The target is cyclopentanol dehydrogenase from Betaproteobacteria.

Target sequence: MAATIAAYGRLDILVNNAGISGSSVGDPDGVAGWDRVIAINATSVFLGTRRAAKEMAKTGGGSIVNISSIMGIVGSADSHPAYHASKAAVRNHTKAAAVRYGPMNVRVNSVHPGFLPPMLNATNQGGRDSKIPMTPLRRLGKPIEVANGVLFLASDEASFITAAELVIDGGFIAQ

Starting minibinder sequence: SDSARGVKIRLSRPHPKVKLAGLDPSKVEIKYNPDGTIKSVTIEDDSETAEIFRLFVELLIERQKQ

Predicted complex (target, then binder):
Amino acid sequence: MAATIAAYGRLDILVNNAGISGSSVGDPDGVAGWDRVIAINATSVFLGTRRAAKEMAKTGGGSIVNISSIMGIVGSADSHPAYHASKAAVRNHTKAAAVRYGPMNVRVNSVHPGFLPPMLNATNQGGRDSKIPMTPLRRLGKPIEVANGVLFLASDEASFITAAELVIDGGFIAQ
Amino acid sequence: SDSARGVKIRLSRPHPKVKLAGLDPSKVEIKYNPDGTIKSVTIEDDSETAEIFRLFVELLIERQKQ
Repeated sequence: MAATIAAYGRLDILVNNAGISGSSVGDPDGVAGWDRVIAINATSVFLGTRRAAKEMAKTGGGSIVNISSIMGIVGSADSHPAYHASKAAVRNHTKAAAVRYGPMNVRVNSVHPGFLPPMLNATNQGGRDSKIPMTPLRRLGKPIEVANGVLFLASDEASFITAAELVIDGGFIAQ
Repeated sequence: SDSARGVKIRLSRPHPKVKLAGLDPSKVEIKYNPDGTIKSVTIEDDSETAEIFRLFVELLIERQKQ
């Protein structure tokens, strides 16, 4: 943050997608894993959002886009409980930050992607196919479709949009 | 640009300064041209986050050409 301001004179857009999946910490009942997921996924977003908003305020405002997940809105048995909790914390902290920093012309919004294809190096390339019949648009999403949502929220076209949740899941959680 | 065309995505500033957070910062670099436009992004990470970030910056670069 400070180095960016010194080099360029301002910060205009922050995109936050700090996160590890719960699968990286193992035991779903483990407190150490819970604490690590909260620290990485939620606490880091709070700290980054706070610093970015204060810097943006000095130069006339900006836009912060926090990438959460549909798993921050709905629960499941498939993910580590800390993942759900951490993404829900990002979701609601986004609203708190939007209210706090709105008077400074800082917009803060969250994006909630659904299911995208596994990465090419994933061991279970077809592991998300079971979600397709449960998705109104009958396909997985594409990374570019998330990026388009982020661009919109970062842009002047979203100038009256703050504290909003943009769900990009093909309708998955609507039912 | 042509004001009669549909809604275009416009940025708050002609040359926005962008930060991407959530990956190892030593693996993410945004380079800027002397005029302040974004030249490129380098991300040494193969995650879903990295792919979304690359695509977002590519969209920004395309907007600078308009």

All structures and outcomes here are computed, so each verdict reflects a modelled interface rather than a laboratory measurement.

The first design, p.Glu51Pro, is predicted to be damaging relative to the starting binder. Proline keeps the contact with target Pro143 and adds Met119, but binder Glu48 leaves target Leu116. Lacking an amide hydrogen, proline may distort the binder's helix here.

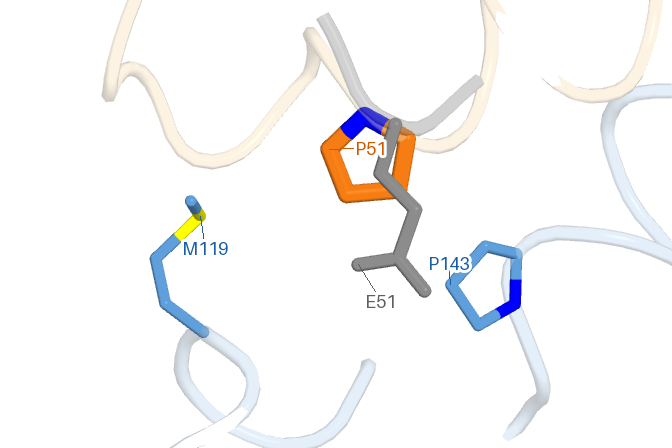
The p.Glu51Pro swap near target Met119 and Pro143, with the old side chain gray, the new one orange and target residues blue. In every panel, a dashed line is a polar contact in that particular model; a bond that most other predictions lack is treated as absent in the text.

In the binder's first strand, p.Leu20Ala/p.Ala21Gln is also predicted to be damaging. Position 20 stops touching target Val15, position 21 loses its backbone hydrogen bonds to target Val15 and Asn17, and the binder shifts. Disrupted strand pairing is the likely cost.

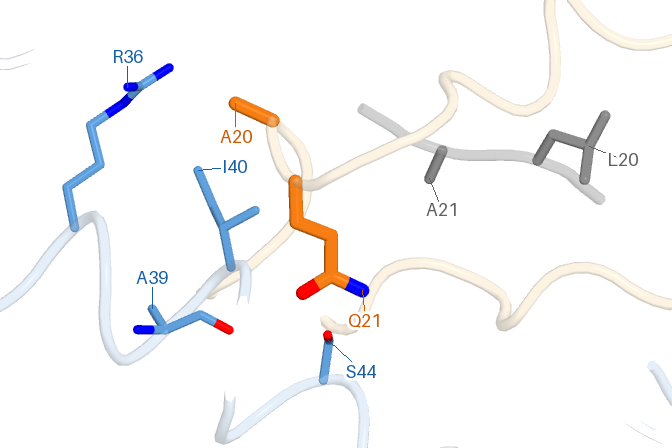
The p.Leu20Ala/p.Ala21Gln swaps near target Arg36, Ala39, Ile40 and Ser44, with the old binder overlaid on the new pose.

The loop swap p.Leu11Phe is predicted to be advantageous and gives the current lead. Leucine meets only target Ser155, whereas phenylalanine also reaches Ile13, Leu151 and Ala154. Covering this hydrophobic patch apparently outweighs the lost contact between binder Arg63 and target Leu151.

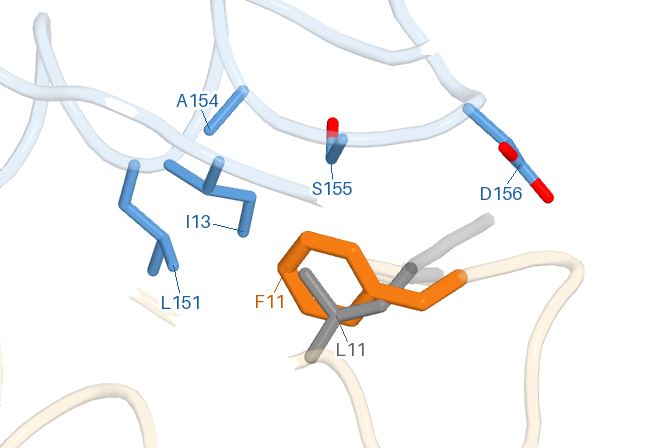
The p.Leu11Phe swap beside target Ile13, Leu151, Ala154 and Ser155.

Made on this lead, p.Ser12Phe/p.Phe56Trp is predicted to be severely damaging, and the binder cannot be placed reliably. Beforehand, the Ser12 backbone bonds to target Asp156, and helix residue Phe56 lies against target Val15, Val150 and Leu151. Tryptophan may overfill that site, although either swap could be responsible.

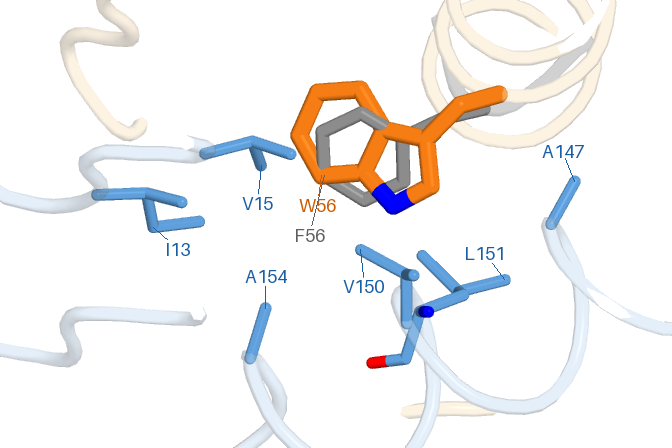
The p.Phe56Trp swap among target Val15, Val150 and Leu151.

For p.Gly36Ala/p.Phe56Leu, the predicted effect is damaging. Loop position 36 makes no stable target contact in either form. Leu56 retains target Val150 and Leu151 but loses Val15, suggesting that it spans this nonpolar surface less well than a ring does.

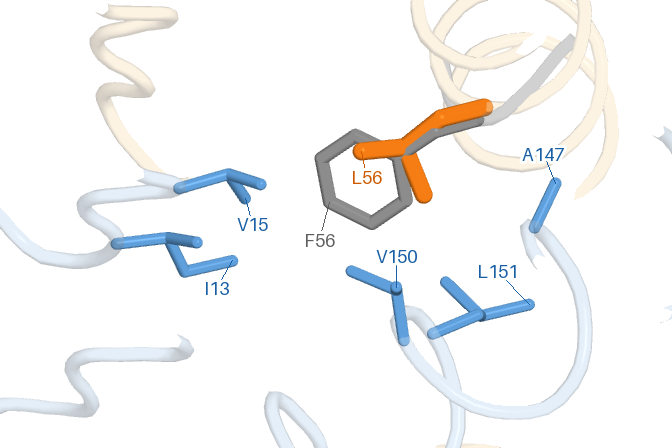
The p.Phe56Leu swap with target Val15, Ala147, Val150 and Leu151.

The helix design p.Phe53Val/p.Phe56Leu is predicted to be strongly damaging. Leu56 touches target Val15 this time, but Val53 loses that residue and keeps only Asn17. Binder Thr49 also loses its hydrogen bond to target Asn17. Shrinking both neighbouring rings probably leaves the helix face underpacked.

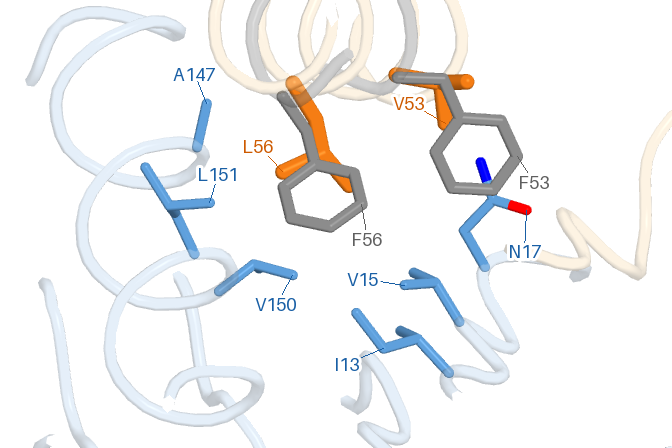
The p.Phe53Val/p.Phe56Leu swaps facing target Val15, Asn17, Val150 and Leu151.

Next, p.Phe11Leu/p.Lys17Pro/p.Leu55Ala is predicted to be damaging. Binder Leu11 falls back to target Ser155 alone. Pro17 stays paired with target Asp12 and Ile13 but loses a further backbone bond to Asp12, while Ala55 still touches target Pro143 and Ile144. Undoing the gain at position 11 plausibly contributes.

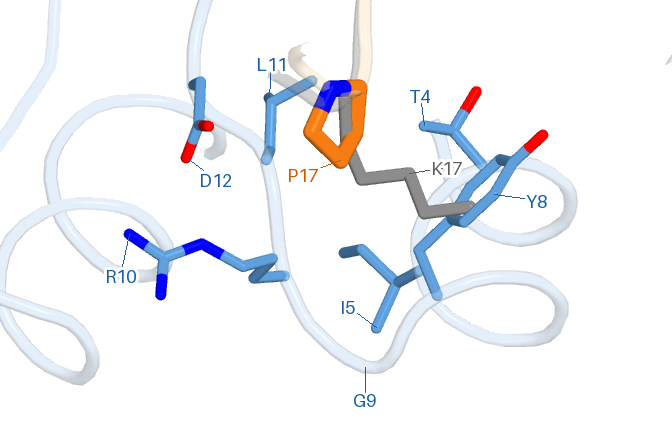
The p.Lys17Pro swap near target Tyr8, Arg10 and Asp12.

On its own, p.Leu60Phe is predicted to be damaging. This helix position trades target Leu151 for Ile13, which binder Phe11 already contacts. The ring may therefore give up useful packing to enter an occupied area.

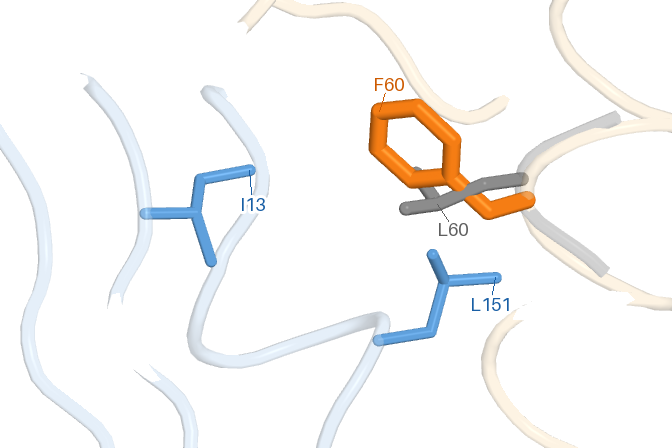
The p.Leu60Phe swap with target Ile13 and Leu151.

The triple swap p.Arg10Leu/p.Arg13Glu/p.Phe56Tyr is predicted to be severely damaging and yields no dependable model of the complex. In the current lead, the binder's Arg10 backbone bonds to target Asp156 and Glu157, and Arg13 forms a salt bridge with target Asp12. Glu13 could repel that aspartate, and Tyr56 could bury a hydroxyl among nonpolar residues, but neither cause is isolated.

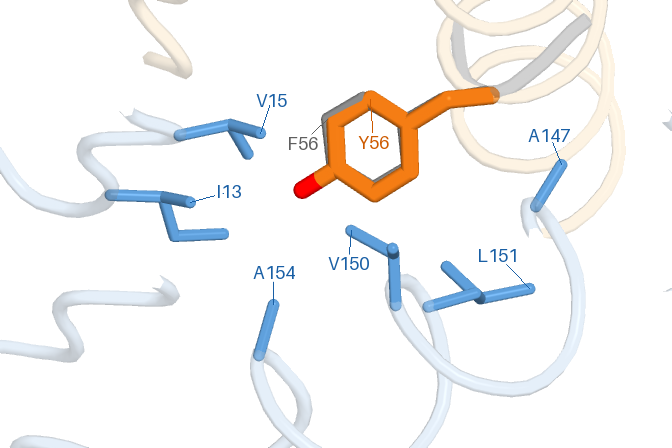
The p.Phe56Tyr swap among target Ile13, Val15, Val150 and Leu151.

The loop design p.Ile9Tyr/p.Arg13Asn is predicted to be advantageous and becomes the current lead. Where isoleucine touches only target Leu151, Tyr9 also covers Phe152, Ser155 and Glu157. Asn13 leaves target Thr59, rests against target Arg10 and replaces the Asp12 salt bridge with a hydrogen bond. Broader packing and a neutral amide beside mixed charges may both help.

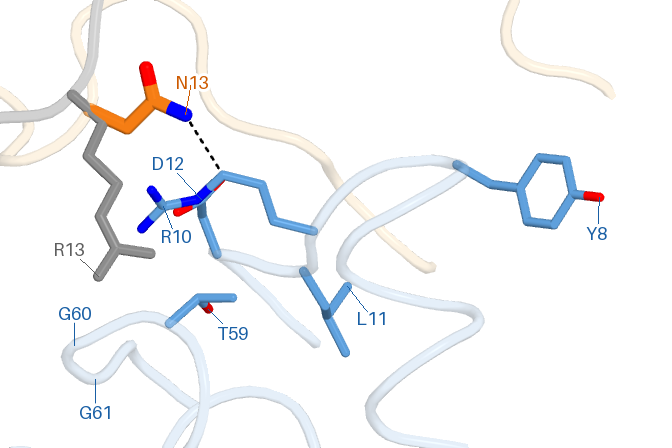
The p.Arg13Asn swap near target Arg10, Asp12 and Thr59.

Against this lead, p.Ser12Lys/p.Val18Trp is predicted to be highly damaging. Lys12 reaches the backbone of target Gly60 but forfeits serine's side-chain hydrogen bond to target Asp156. Trp18, like valine, touches only target Ile13, so its bulk may just strain the paired strands. Binder Thr49 also loses its bond to target Asn17.

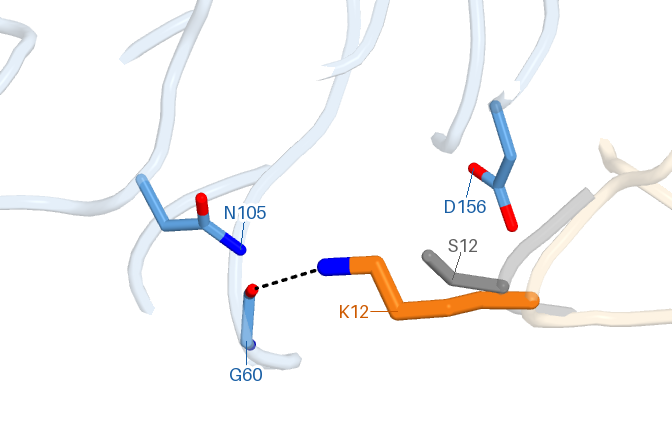
The p.Ser12Lys swap with target Gly60, Asn105 and Asp156.

The design p.Asp46Tyr/p.Phe56Asp is predicted to be severely damaging, leaving the binder's placement uncertain. Loop residue Asp46 only grazes the target, whereas Phe56 sits among target Ile13, Val15, Val150, Leu151 and Ala154. Putting a carboxylate in that hydrophobic site is the likelier cause.

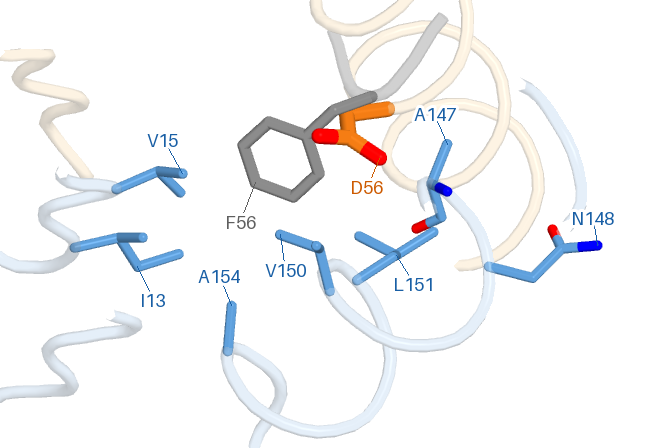
The p.Phe56Asp swap among target Ile13, Val15, Val150, Leu151 and Ala154.

With p.Ser47Met/p.Ile52Leu, the predicted effect is again strongly damaging. Loop position 47 remains marginal to target Met119. In the helix, Leu52 keeps target Val146 but exchanges Pro143 for Ile67 and Ala147. Binder Glu48 loses target Leu116 and Thr49 loses its hydrogen bond, so the altered branching may reseat the helix.

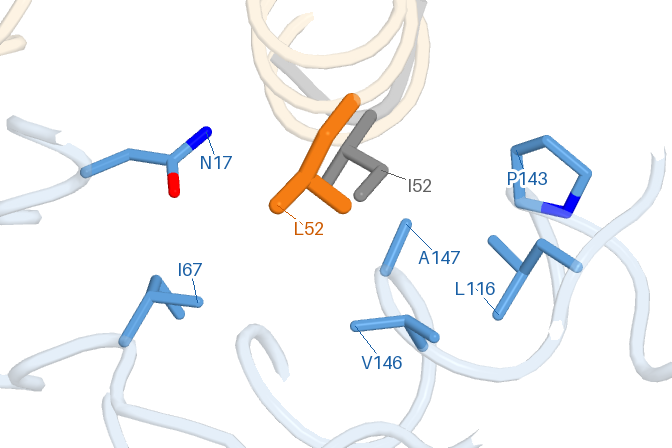
The p.Ile52Leu swap near target Ile67, Pro143, Val146 and Ala147.

Neutralizing three charges with p.Lys19Gln/p.Glu48Asn/p.Glu51Gln is predicted to be damaging. Gln19 gains a bond to the backbone of target Met1, and Gln51 adds target Met119. Asn48 trades the salt bridge with target Arg128 for a bond to the Pro117 backbone, while binder Leu60 leaves target Leu151. These mixed changes identify no clear cause.

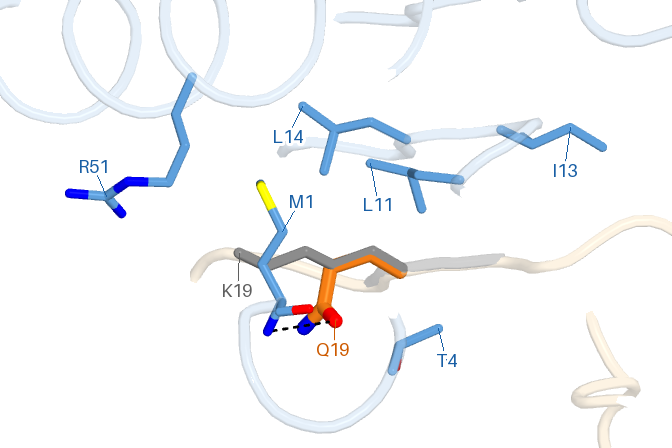
The p.Lys19Gln swap near target Met1, Leu14 and Arg51.

For p.Tyr9Met/p.Ala21Val/p.Phe56Leu, the prediction is likewise damaging. Met9 touches the same target residues as tyrosine, and Val21 keeps its strand pairing but leaves target Asn16. Leu56 loses target Ile13, Val15 and Ala154, which again suggests that leucine underfills this site, though the other swaps may contribute.

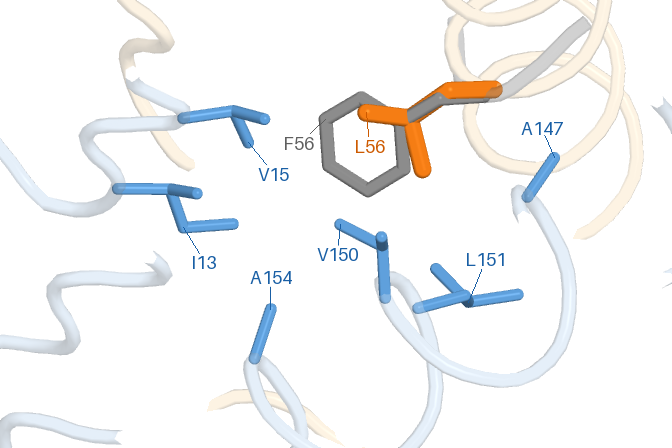
The p.Phe56Leu swap among target Ile13, Val15, Val150, Leu151 and Ala154.

The combination p.Lys19Gln/p.Thr42Arg/p.Leu55Asp is predicted to be advantageous, and all three swaps enter the current lead. Gln19 preserves strand pairing, removes a positive charge near target Arg51, and bonds to target Thr4 and the Met1 backbone. Asp55 stays against target Pro143 and Ile144 and adds a hydrogen bond to the latter's backbone. Arg42, in the third strand, makes no lasting target contact. The new polar bonds probably help, but their shares are unresolved.

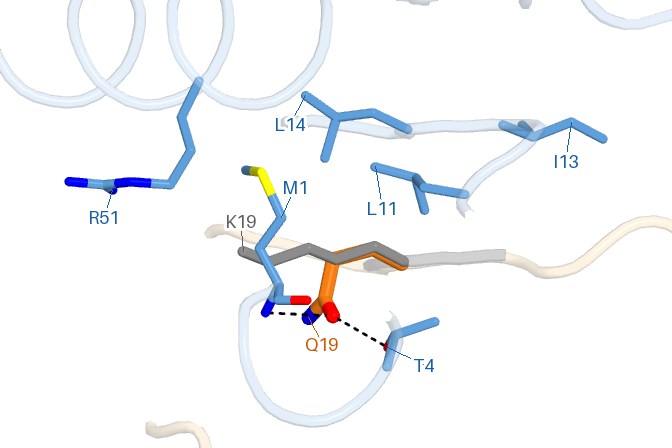
The p.Lys19Gln swap with target Met1, Thr4, Leu14 and Arg51.

In the helix, p.Glu48Asn/p.Lys65Glu is predicted to be tolerated, with essentially no change, and the current lead stands. Asn48 again exchanges the salt bridge to target Arg128 for a bond to the target Pro117 backbone, and position 65 has no lasting target contact. The salt bridge thus appears replaceable in this lead.

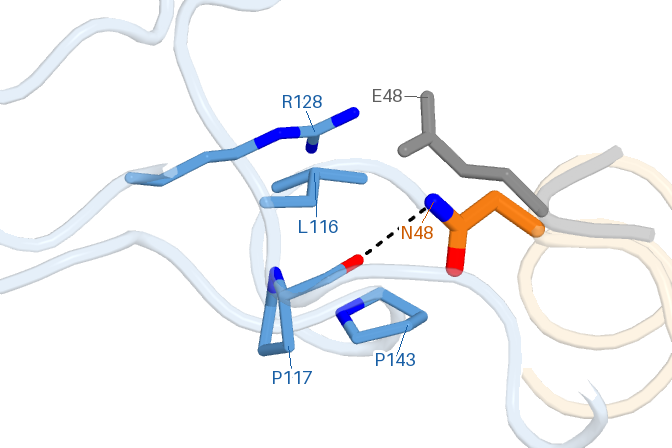
The p.Glu48Asn swap near target Leu116, Pro117 and Arg128.

The loop reversion p.Asn13Arg is predicted to be damaging. Arginine regains the bond to the backbone of target Thr59, but loses target Asp12 and places a positive charge close to target Arg10. Made alone, this swap shows that asparagine is favored in its own right, probably because it bonds to the aspartate without that repulsion.

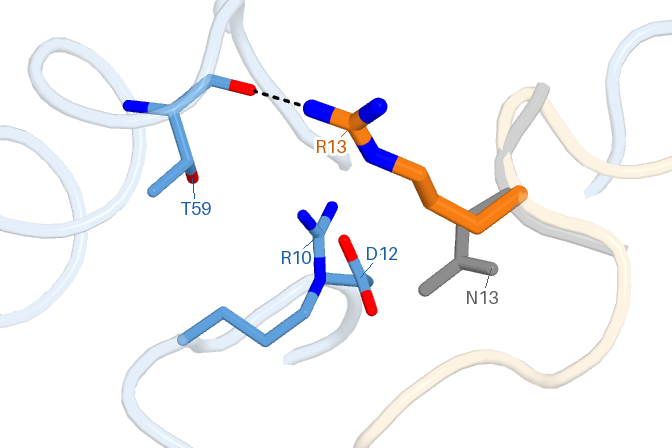
The p.Asn13Arg swap with target Arg10, Asp12 and Thr59.

The best design overall carries p.Ile9Tyr/p.Leu11Phe/p.Arg13Asn/p.Lys19Gln/p.Thr42Arg/p.Leu55Asp. It is predicted to be strongly advantageous over the starting binder, and its interface is modelled with confidence.

Final minibinder sequence: SDSARGVKYRFSNPHPKVQLAGLDPSKVEIKYNPDGTIKSVRIEDDSETAEIFRDFVELLIERQKQ

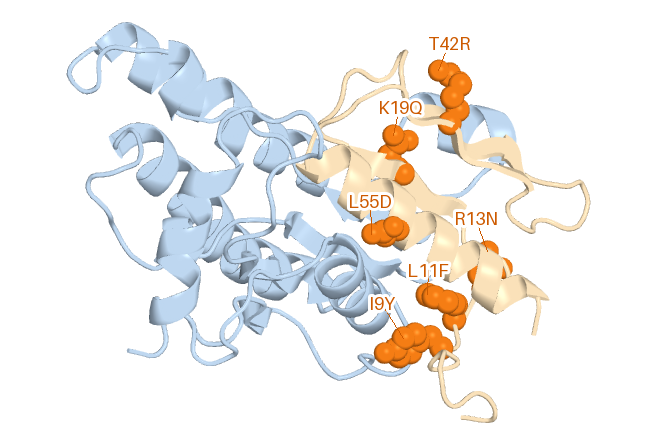
The whole final complex, with the target pale blue, the binder pale orange and the side chains that differ from the start as orange spheres.

Against this target, the predictions favor a binder strand, at positions 17 to 21, that pairs with the target backbone from Asp12 to Asn17. Beside it, they favor a hydrophobic helix face, with binder Ile52, Phe53, Phe56, Leu59 and Leu60 covering target Val15 and the helix from Pro143 to Leu151. Phenylalanine seems to suit position 56 best: every design with a smaller, larger or more polar residue there fares worse, although each also carries other swaps. Aromatic loop residues extend the packing around target Leu151, with direct support for binder Phe11 and only joint support for Tyr9.

At the edges, the predictions favor well-placed polar groups: binder Ser12 at target Asp156, Asn13 at target Asp12, Gln19 at target Met1 and Thr4, Thr49 at target Asn17, and Asp55 at the target Ile144 backbone. They disfavor arginine at binder position 13, proline at 51 and phenylalanine at 60. Combined swaps also argue against bulky residues at positions 12, 18 and 21, smaller ones at 20 and 53, and altered branching at 52.